# Reading side-chain substitutions in a minibinder for a bS18 acetyltransferase

The target is a [ribosomal protein bS18]-alanine N-acetyltransferase from Gemmatimonadota, possibly a single domain of the full protein. Its binding site spans helix, strand and loop, mixing acidic side chains with hydrophobic patches and arginines.

Target sequence: MRLAKPSDISAVHAIEQEVFADPWSTQDFRDCLASDAIFLVVESVEQVAGYVVAIDAADEGEILNLAVAPQSRRHGLGHTLVRRVLEALTGRGARAIYLEVRESNAPARRLYATHGFREVGRRQQYYRRPVEDAIVLRLDA

Starting 70-residue minibinder: MSISSRERDYSYPIFAMYLQRVAFRYLPDSSPEDLEELAEAFLDWAEARGIGDKDEVVRLFKELLEELAQ

Co-folded model of the target and the binder:
Amino acid sequence: MRLAKPSDISAVHAIEQEVFADPWSTQDFRDCLASDAIFLVVESVEQVAGYVVAIDAADEGEILNLAVAPQSRRHGLGHTLVRRVLEALTGRGARAIYLEVRESNAPARRLYATHGFREVGRRQQYYRRPVEDAIVLRLDA
Amino acid sequence: MSISSRERDYSYPIFAMYLQRVAFRYLPDSSPEDLEELAEAFLDWAEARGIGDKDEVVRLFKELLEELAQ
């Protein structure tokens, strides 16, 4: 695992487009690199295999985006990304960490539950393309 | 006084995205688009007043959200 760098963006964006129906743009990832956001990548066989973006403020944190390339799943990379981003957020002073996930994304919901995230809310029709509810998850660190 | 707004400790697009997600915790009946507009308007307001500290921006935003949530 390591910090993301500008040369990672095309590989990160390719994964984003594979995984999400409403993907972030390459400019969104460039904006993360130009900020104090946490932006970590994990590599497998010398290729970017997953990433996480998070931000902290006022003793809270938010995991803004997390993905693992479909062909790299079942190697524990999702757990590695979650563990490392939680370490980084708590190291910056976050005591409560939030994220949103599509209601239908059972694998992600199980991943976060394993790390202690619990549902604290729902947001009807939060996602577009397609329209779907979000589940709001919280971890008390 | 807007001098401090140009020396903020965050990326505007990323922090606006974060503020929208904070707003969802308080305003469950608002659309994503309305909360995006609210977050951007608040961030513009904070920058115009020279508030570039992300911790202070979030604390002030939560105060506004609590008022709006009533």

Nothing here is measured in a laboratory: every structure is modelled, and every outcome is judged from a computed interface.

Initially, binder helix 1 lies across target D31, I55 and E62. Helix 2 meets target Y126 and R128, while helix 3 faces target D36, the D56–A58 stretch and E60. All substitutions are in the binder. Each variant is made from, and compared with, the current lead, beginning with the starting design.

## Variant 1: S2→P, R21→K

Are S2→P and R21→K likely to make the binder stickier toward the target?

Result: No, predicted binding is about the same. Loop position 2 has no steady contact either way. In helix 1, R21 forms salt bridges with target E62 and E100 and hydrogen-bonds to the L64 backbone. Lysine keeps the packing and the E100 bridge, replacing the other bonds with a hydrogen bond to Y126. Retaining positive charge probably cushions the change. The starting design stays.

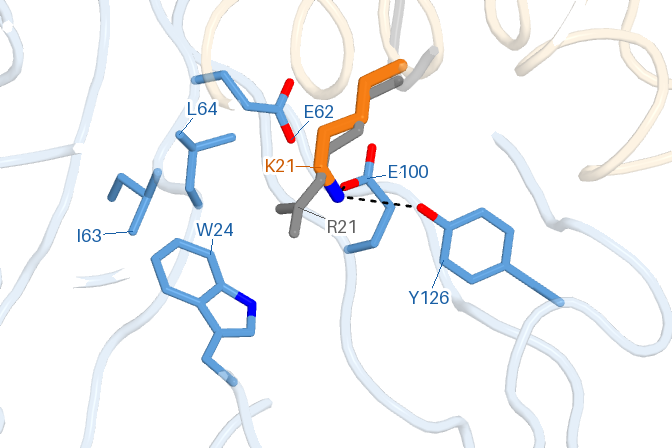
R21→K near target E62, L64, E100 and Y126, with the old side chain gray, the new one orange and target residues blue. Dashes in these pictures mark polar contacts in a single prediction; the text counts only contacts that most of the models share.

## Variant 2: R21→W, P32→M

Up, down or flat: predicted binding after R21→W and P32→M?

Result: Sharply down. Tryptophan packs against target E100, R123, Y126 and V136 but gives up arginine's salt bridges and backbone bond. M32, in helix 2, keeps target Y126 and adds R123. The extra packing apparently cannot replace charge pairing.

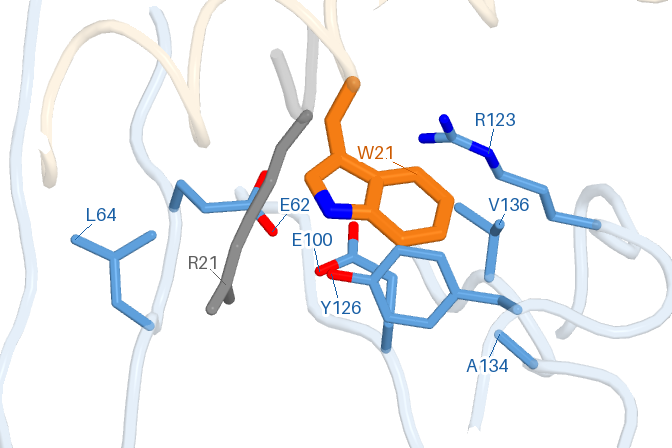
R21→W among target E62, E100, R123 and Y126.

## Variant 3: I14→V, F15→L, E33→P

What consequence do I14→V, F15→L and E33→P have for modelled binding?

Result: It becomes far weaker, and the binder cannot be placed reliably. Previously, I14 rested against target D31 and C32, F15 against I55, and E33 paired with R128. Proline removes that charge and may distort helix 2, but the three effects cannot be separated.

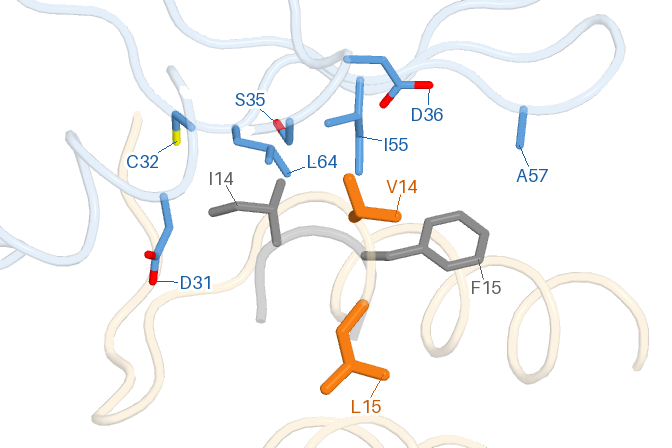
I14→V and F15→L near target D31, C32 and I55.

## Variant 4: S11→K, F15→M

How do S11→K and F15→M look for predicted binding?

Result: Unremarkable, with little change. Loop residue S11 only grazes target D31 and S35, whereas lysine packs against D31. Methionine loosens the contact F15 made with target I55. Either the effects cancel or neither matters much, and the lead is unchanged.

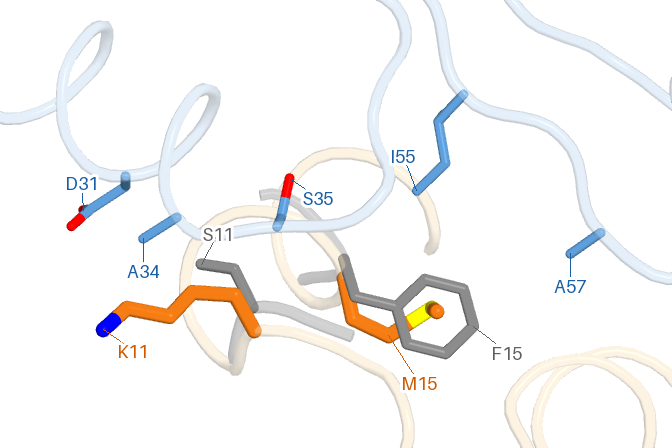
S11→K and F15→M beside target D31, S35 and I55.

## Variant 5: F15→K, Y18→R

Does the F15→K, Y18→R variant show enhanced predicted affinity over the current lead?

Result: No, it is greatly diminished. K15 leaves target I55. Y18, in helix 1, lay against I55 and E62; arginine keeps I55 but reaches toward D36 and the D56 backbone. The binder shifts, separating M17 from target W24 and costing R21 its L64 backbone bond. The new D36 salt bridge may come at the expense of helix placement.

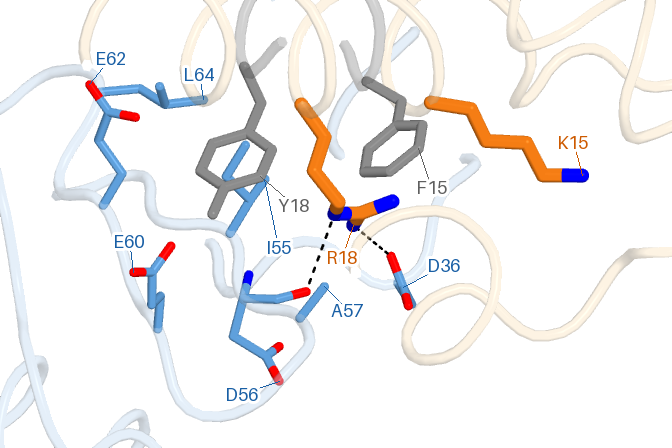
Y18→R and F15→K near target D36, I55, D56 and E62.

## Variant 6: P13→L, I14→F, R25→K

Are P13→L, I14→F and R25→K likely to make the binder stickier?

Result: No, it is predicted to be much less sticky, with no dependable binding position. In the lead's helix 1, P13 skims target D31, I14 meets D31 and C32, and R25 bridges E60 and E62 while resting on Y98. Phenylalanine may crowd the target helix, or lysine may not reproduce arginine's pairing.

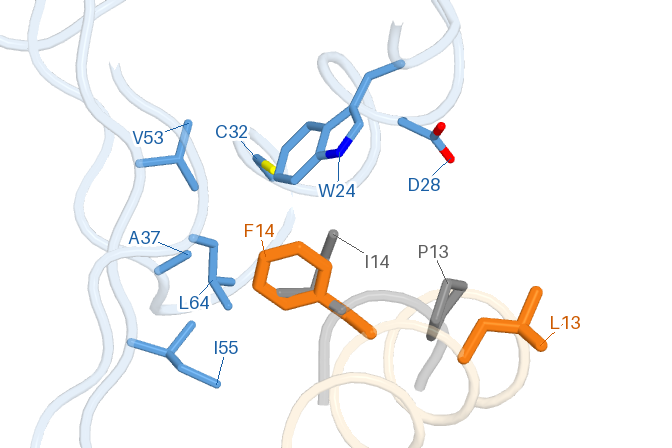
I14→F and P13→L near target W24, D28 and C32.

## Variant 7: L27→G, E33→Q, D55→A

Up, down or flat: modelled binding after L27→G, E33→Q and D55→A?

Result: Far down, and the docking becomes uncertain. Loop residue L27 only brushed target R123, but E33 paired with R128, and D55 in helix 3 hydrogen-bonded to the A58 backbone. Glutamine cannot form that salt bridge, nor alanine that side-chain bond. Either loss could contribute, as could glycine's flexibility.

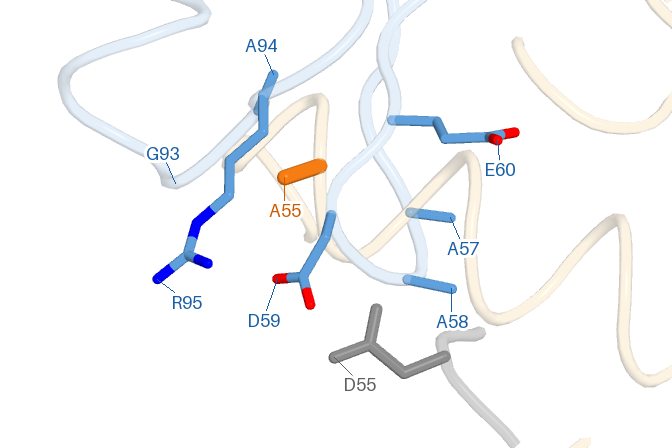
D55→A near target A57, A58 and D59, with the variant overlaid on the earlier design's pose.

## Variant 8: L27→F, P32→L, K54→R

What consequence do L27→F, P32→L and K54→R have for predicted binding?

Result: It becomes weaker. F27 has no lasting contact, and L32 keeps target Y126. In helix 3, R54 reproduces lysine's salt bridges with target D36 and D56. The losses appear elsewhere, including the R21 bond to target L64 and the P28 bond to target R123. Contacts at the substituted positions do not explain the decline.

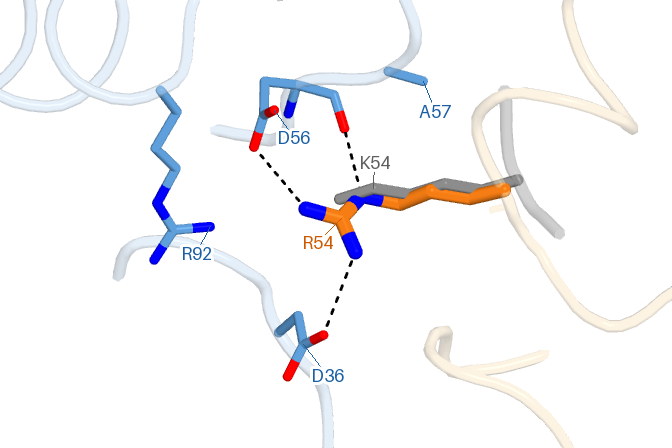
K54→R beside target D36, D56, A57 and R92.

## Variant 9: D9→K, Y18→K

How do D9→K and Y18→K look for modelled binding?

Result: Poor; it deteriorates. Loop position 9 stays at the fringe of target D36. K18 keeps tyrosine's partners, adds target D56 and A57, and forms a salt bridge with E62. However, R21 loses its own E62 bridge and F15 leaves I55. The lysine may simply compete with R21 for the same acid.

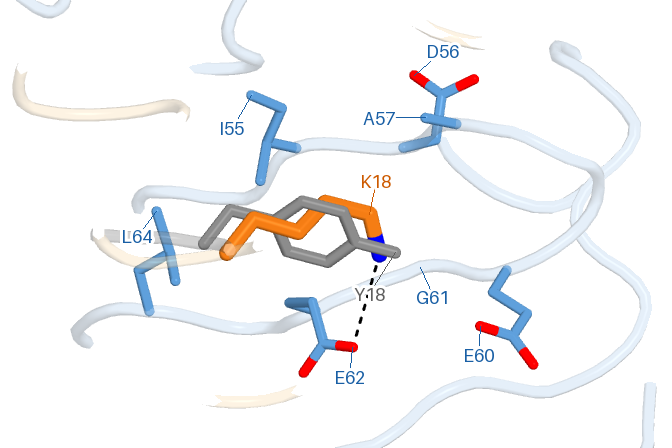
Y18→K near target I55, D56, A57 and E62.

## Variant 10: F15→R, Y18→R

Does the F15→R, Y18→R variant show enhanced computed affinity over the current lead?

Result: No, it falls steeply. As in variant 5, position 15 leaves target I55, R18 pairs with D36, and the binder shifts. M17 again loses target W24, and R21 its L64 backbone bond. The repetition suggests that two cations suit the surface around I55 poorly, despite the nearby acids.

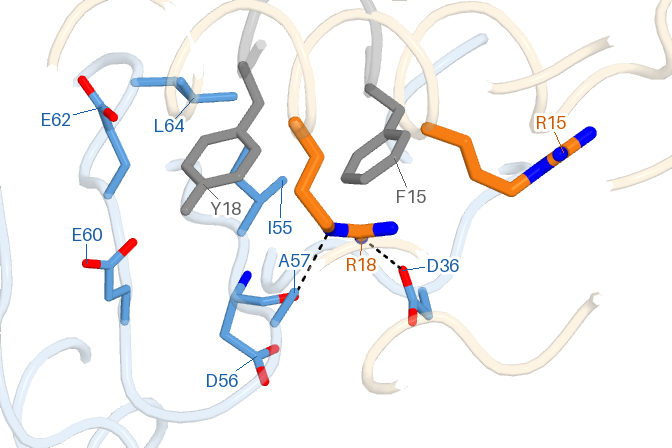
Y18→R and F15→R near target D36, I55 and D56.

## Variant 11: R21→E, D55→N

Are R21→E and D55→N likely to make the binder stickier?

Result: No, it is likely less sticky. E21 hydrogen-bonds to target Y126 but puts a negative charge beside E62 and E100, arginine's former partners. N55 keeps the bond to the target A58 backbone while losing the packing there. Repulsion at position 21 is the more plausible cause.

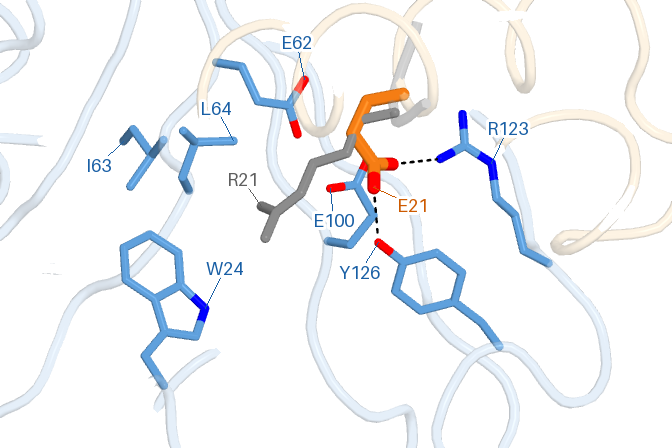
R21→E beside target E62, E100 and Y126.

## Variant 12: F15→L, Y18→W, D55→E

Up, down or flat: predicted binding after F15→L, Y18→W and D55→E?

Result: Down. L15 scarcely reaches target I55, while W18 spreads onto D56, A57 and E60 and hydrogen-bonds to E62. E55 keeps the A58 backbone bond but approaches the like-charged target D56. Farther away, binder P32 and E33 lose target Y126 and R128, suggesting that the larger side chains disturb the overall fit.

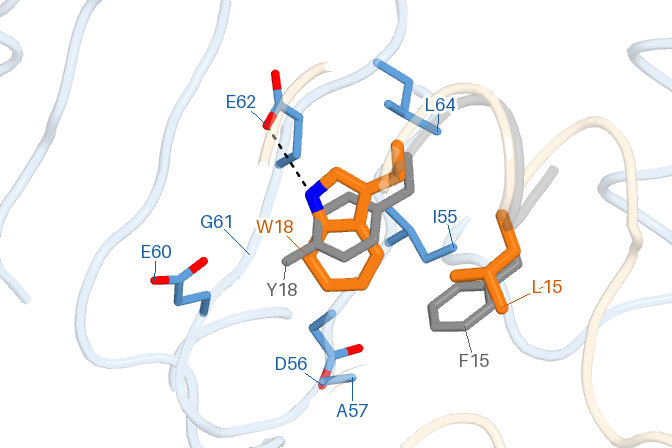
Y18→W and F15→L near target I55, A57, E60 and E62.

## Variant 13: S2→P, Y18→F, V58→F

What consequence do S2→P, Y18→F and V58→F have for predicted binding?

Result: It becomes stronger, and this variant becomes the current lead. Position 2 remains without a steady partner. F18 keeps target I55 and E62 and adds A57, although F15 leaves I55. In helix 3, F58 extends valine's contact with target A57 and A58 to E60. Small alanines plausibly leave room for a broad ring, but no substitution is tested alone.

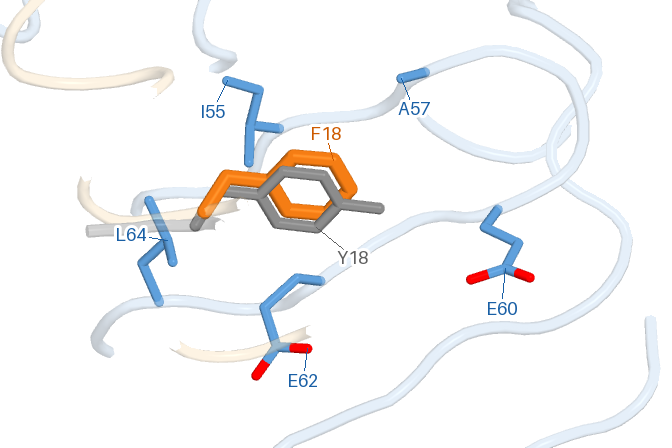
Y18→F near target I55, A57 and E62.

## Variant 14: I14→T, K54→R, F58→V

How do I14→T, K54→R and F58→V look for computed binding?

Result: Very poor; it drops heavily, and the binder sits differently. Polar T14 abandons target D31, C32 and S35. R54 loses lysine's salt bridges with D36 and D56, and V58 no longer reaches E60. With both helices 1 and 3 loosened, no single cause stands out.

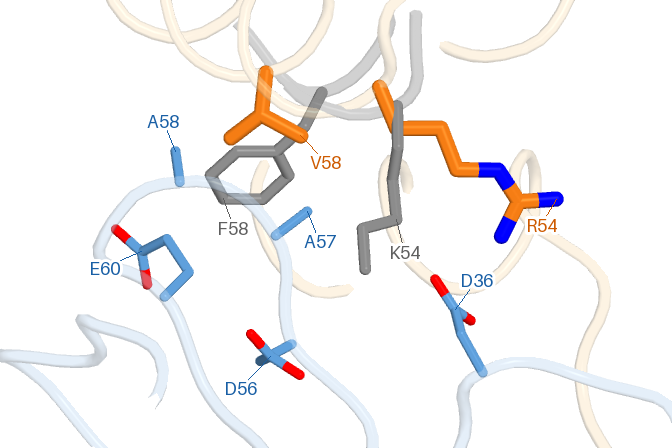
F58→V and K54→R near target D36, D56, A58 and E60.

## Variant 15: F18→G, K54→R, D55→V

Does the F18→G, K54→R, D55→V variant show enhanced predicted affinity over the current lead?

Result: No, it is far lower. Glycine removes the ring that covered target I55, A57 and E62, and may destabilize helix 1. V55 touches target A58 but loses the backbone bond. R54 retains both salt bridges, although it sits near target R92, so the other two substitutions seem likelier causes.

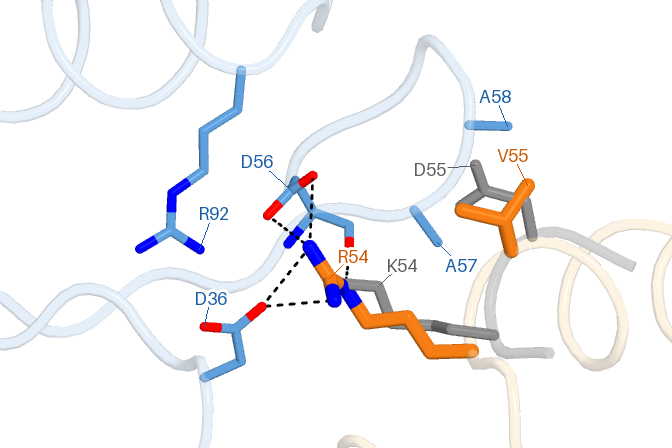
K54→R and D55→V near target D36, D56, A58 and R92.

## Variant 16: R21→P, P28→E

Are R21→P and P28→E likely to make the binder stickier?

Result: No, predicted binding is much weaker, and no trustworthy complex emerges. Proline removes the charge that paired with target E62 and E100 and probably disrupts helix 1. Glutamate replaces the rigid loop proline that lay against target R123, which may add to the damage.

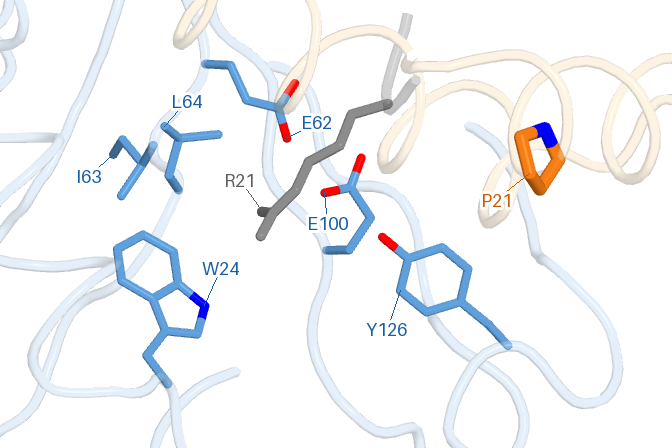
R21→P near target E62, L64 and E100, with the variant overlaid on the earlier design's pose.

## Variant 17: P2→S, R6→A, F58→A

Up, down or flat: modelled binding after P2→S, R6→A and F58→A?

Result: Down. Loop positions 2 and 6 have no stable target contact before or after. Alanine at 58 only grazes target A57 and A58 and loses E60. As the only substitution at the interface, it suggests that the F58 ring provides useful packing.

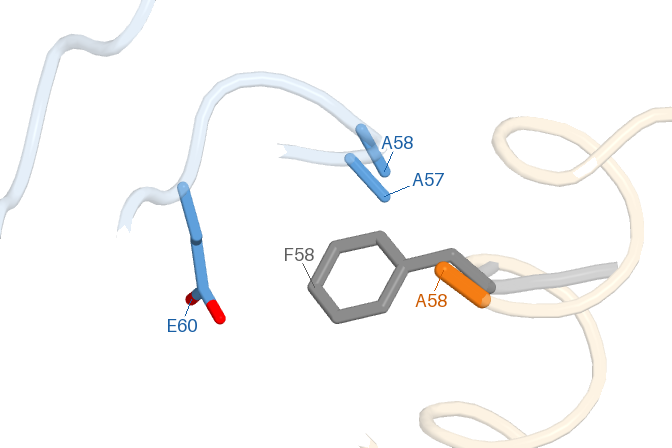
F58→A beside target A57, A58 and E60.

## Variant 18: I14→V, F18→Y

What consequence do I14→V and F18→Y have for predicted binding?

Result: It strengthens, making this the current lead, with P2 and F58 retained. V14 touches the same target residues as isoleucine: D31, C32 and S35. Y18 keeps I55 and E62 but gives up A57. These contacts do not explain the gain. They do show that valine can fit at 14, which variant 3 left unclear.

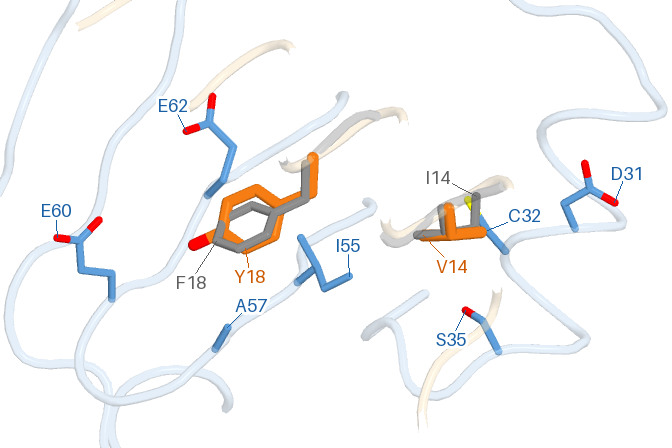
I14→V and F18→Y near target D31, C32, I55 and E62.

## Variant 19: K54→I, F58→R

How do K54→I and F58→R look for predicted binding?

Result: Poor; it declines. I54 loses lysine's salt bridge with target D36 and its bond to the D56 backbone. R58 keeps target A57 and A58 and pairs with E60, but binder K62 loses its packing against E60. The new bridge apparently does not compensate for the lost lysine and ring.

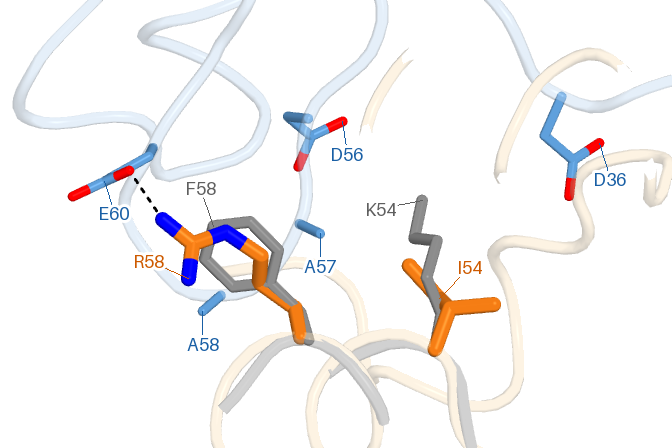
F58→R and K54→I near target D36, D56, A58 and E60.

## The overall best design

Variant 18 is the best design, with a confidently modelled interface and far better predicted binding than the start. It differs from the start by S2→P, I14→V and V58→F.

Final sequence: MPISSRERDYSYPVFAMYLQRVAFRYLPDSSPEDLEELAEAFLDWAEARGIGDKDEVFRLFKELLEELAQ

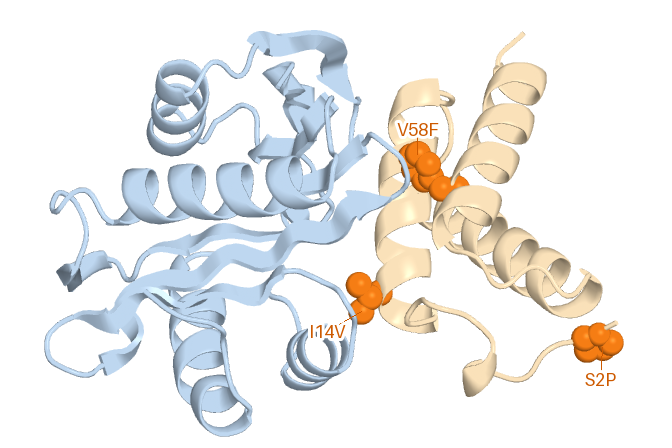
The final complex, with the target pale blue, the binder pale orange and side chains that differ from the start as orange spheres.

## What this target wants from a binder

Along binder helix 1, the predictions favor a compact hydrophobic residue at 14 against target D31 and C32, tyrosine or phenylalanine at 18 over I55 and E62, and a positive charge at 21 facing E62 and E100. Position 15 appears less important, since the best design makes no contact through it.

On helix 3, they favor K54 beside target D36 and D56, D55 bonded to the A58 backbone, and phenylalanine at 58 over A57, A58 and E60. Binder R25 and K62 pair with target E60, and binder E33 with target R128. Binder M17 rests on target W24, while F24 and P28 meet target R123. These supporting contacts persist in the best design, but their individual value is untested.

The predictions argue against cations or glycine at 18, losing the charge at 21 or 33, shrinking F58, and placing proline inside a contacting helix. Because substitutions always come in groups, these preferences are inferences. Above all, an acidic site does not reward every added cation: in these models, a new salt bridge often accompanies the loss of an existing contact.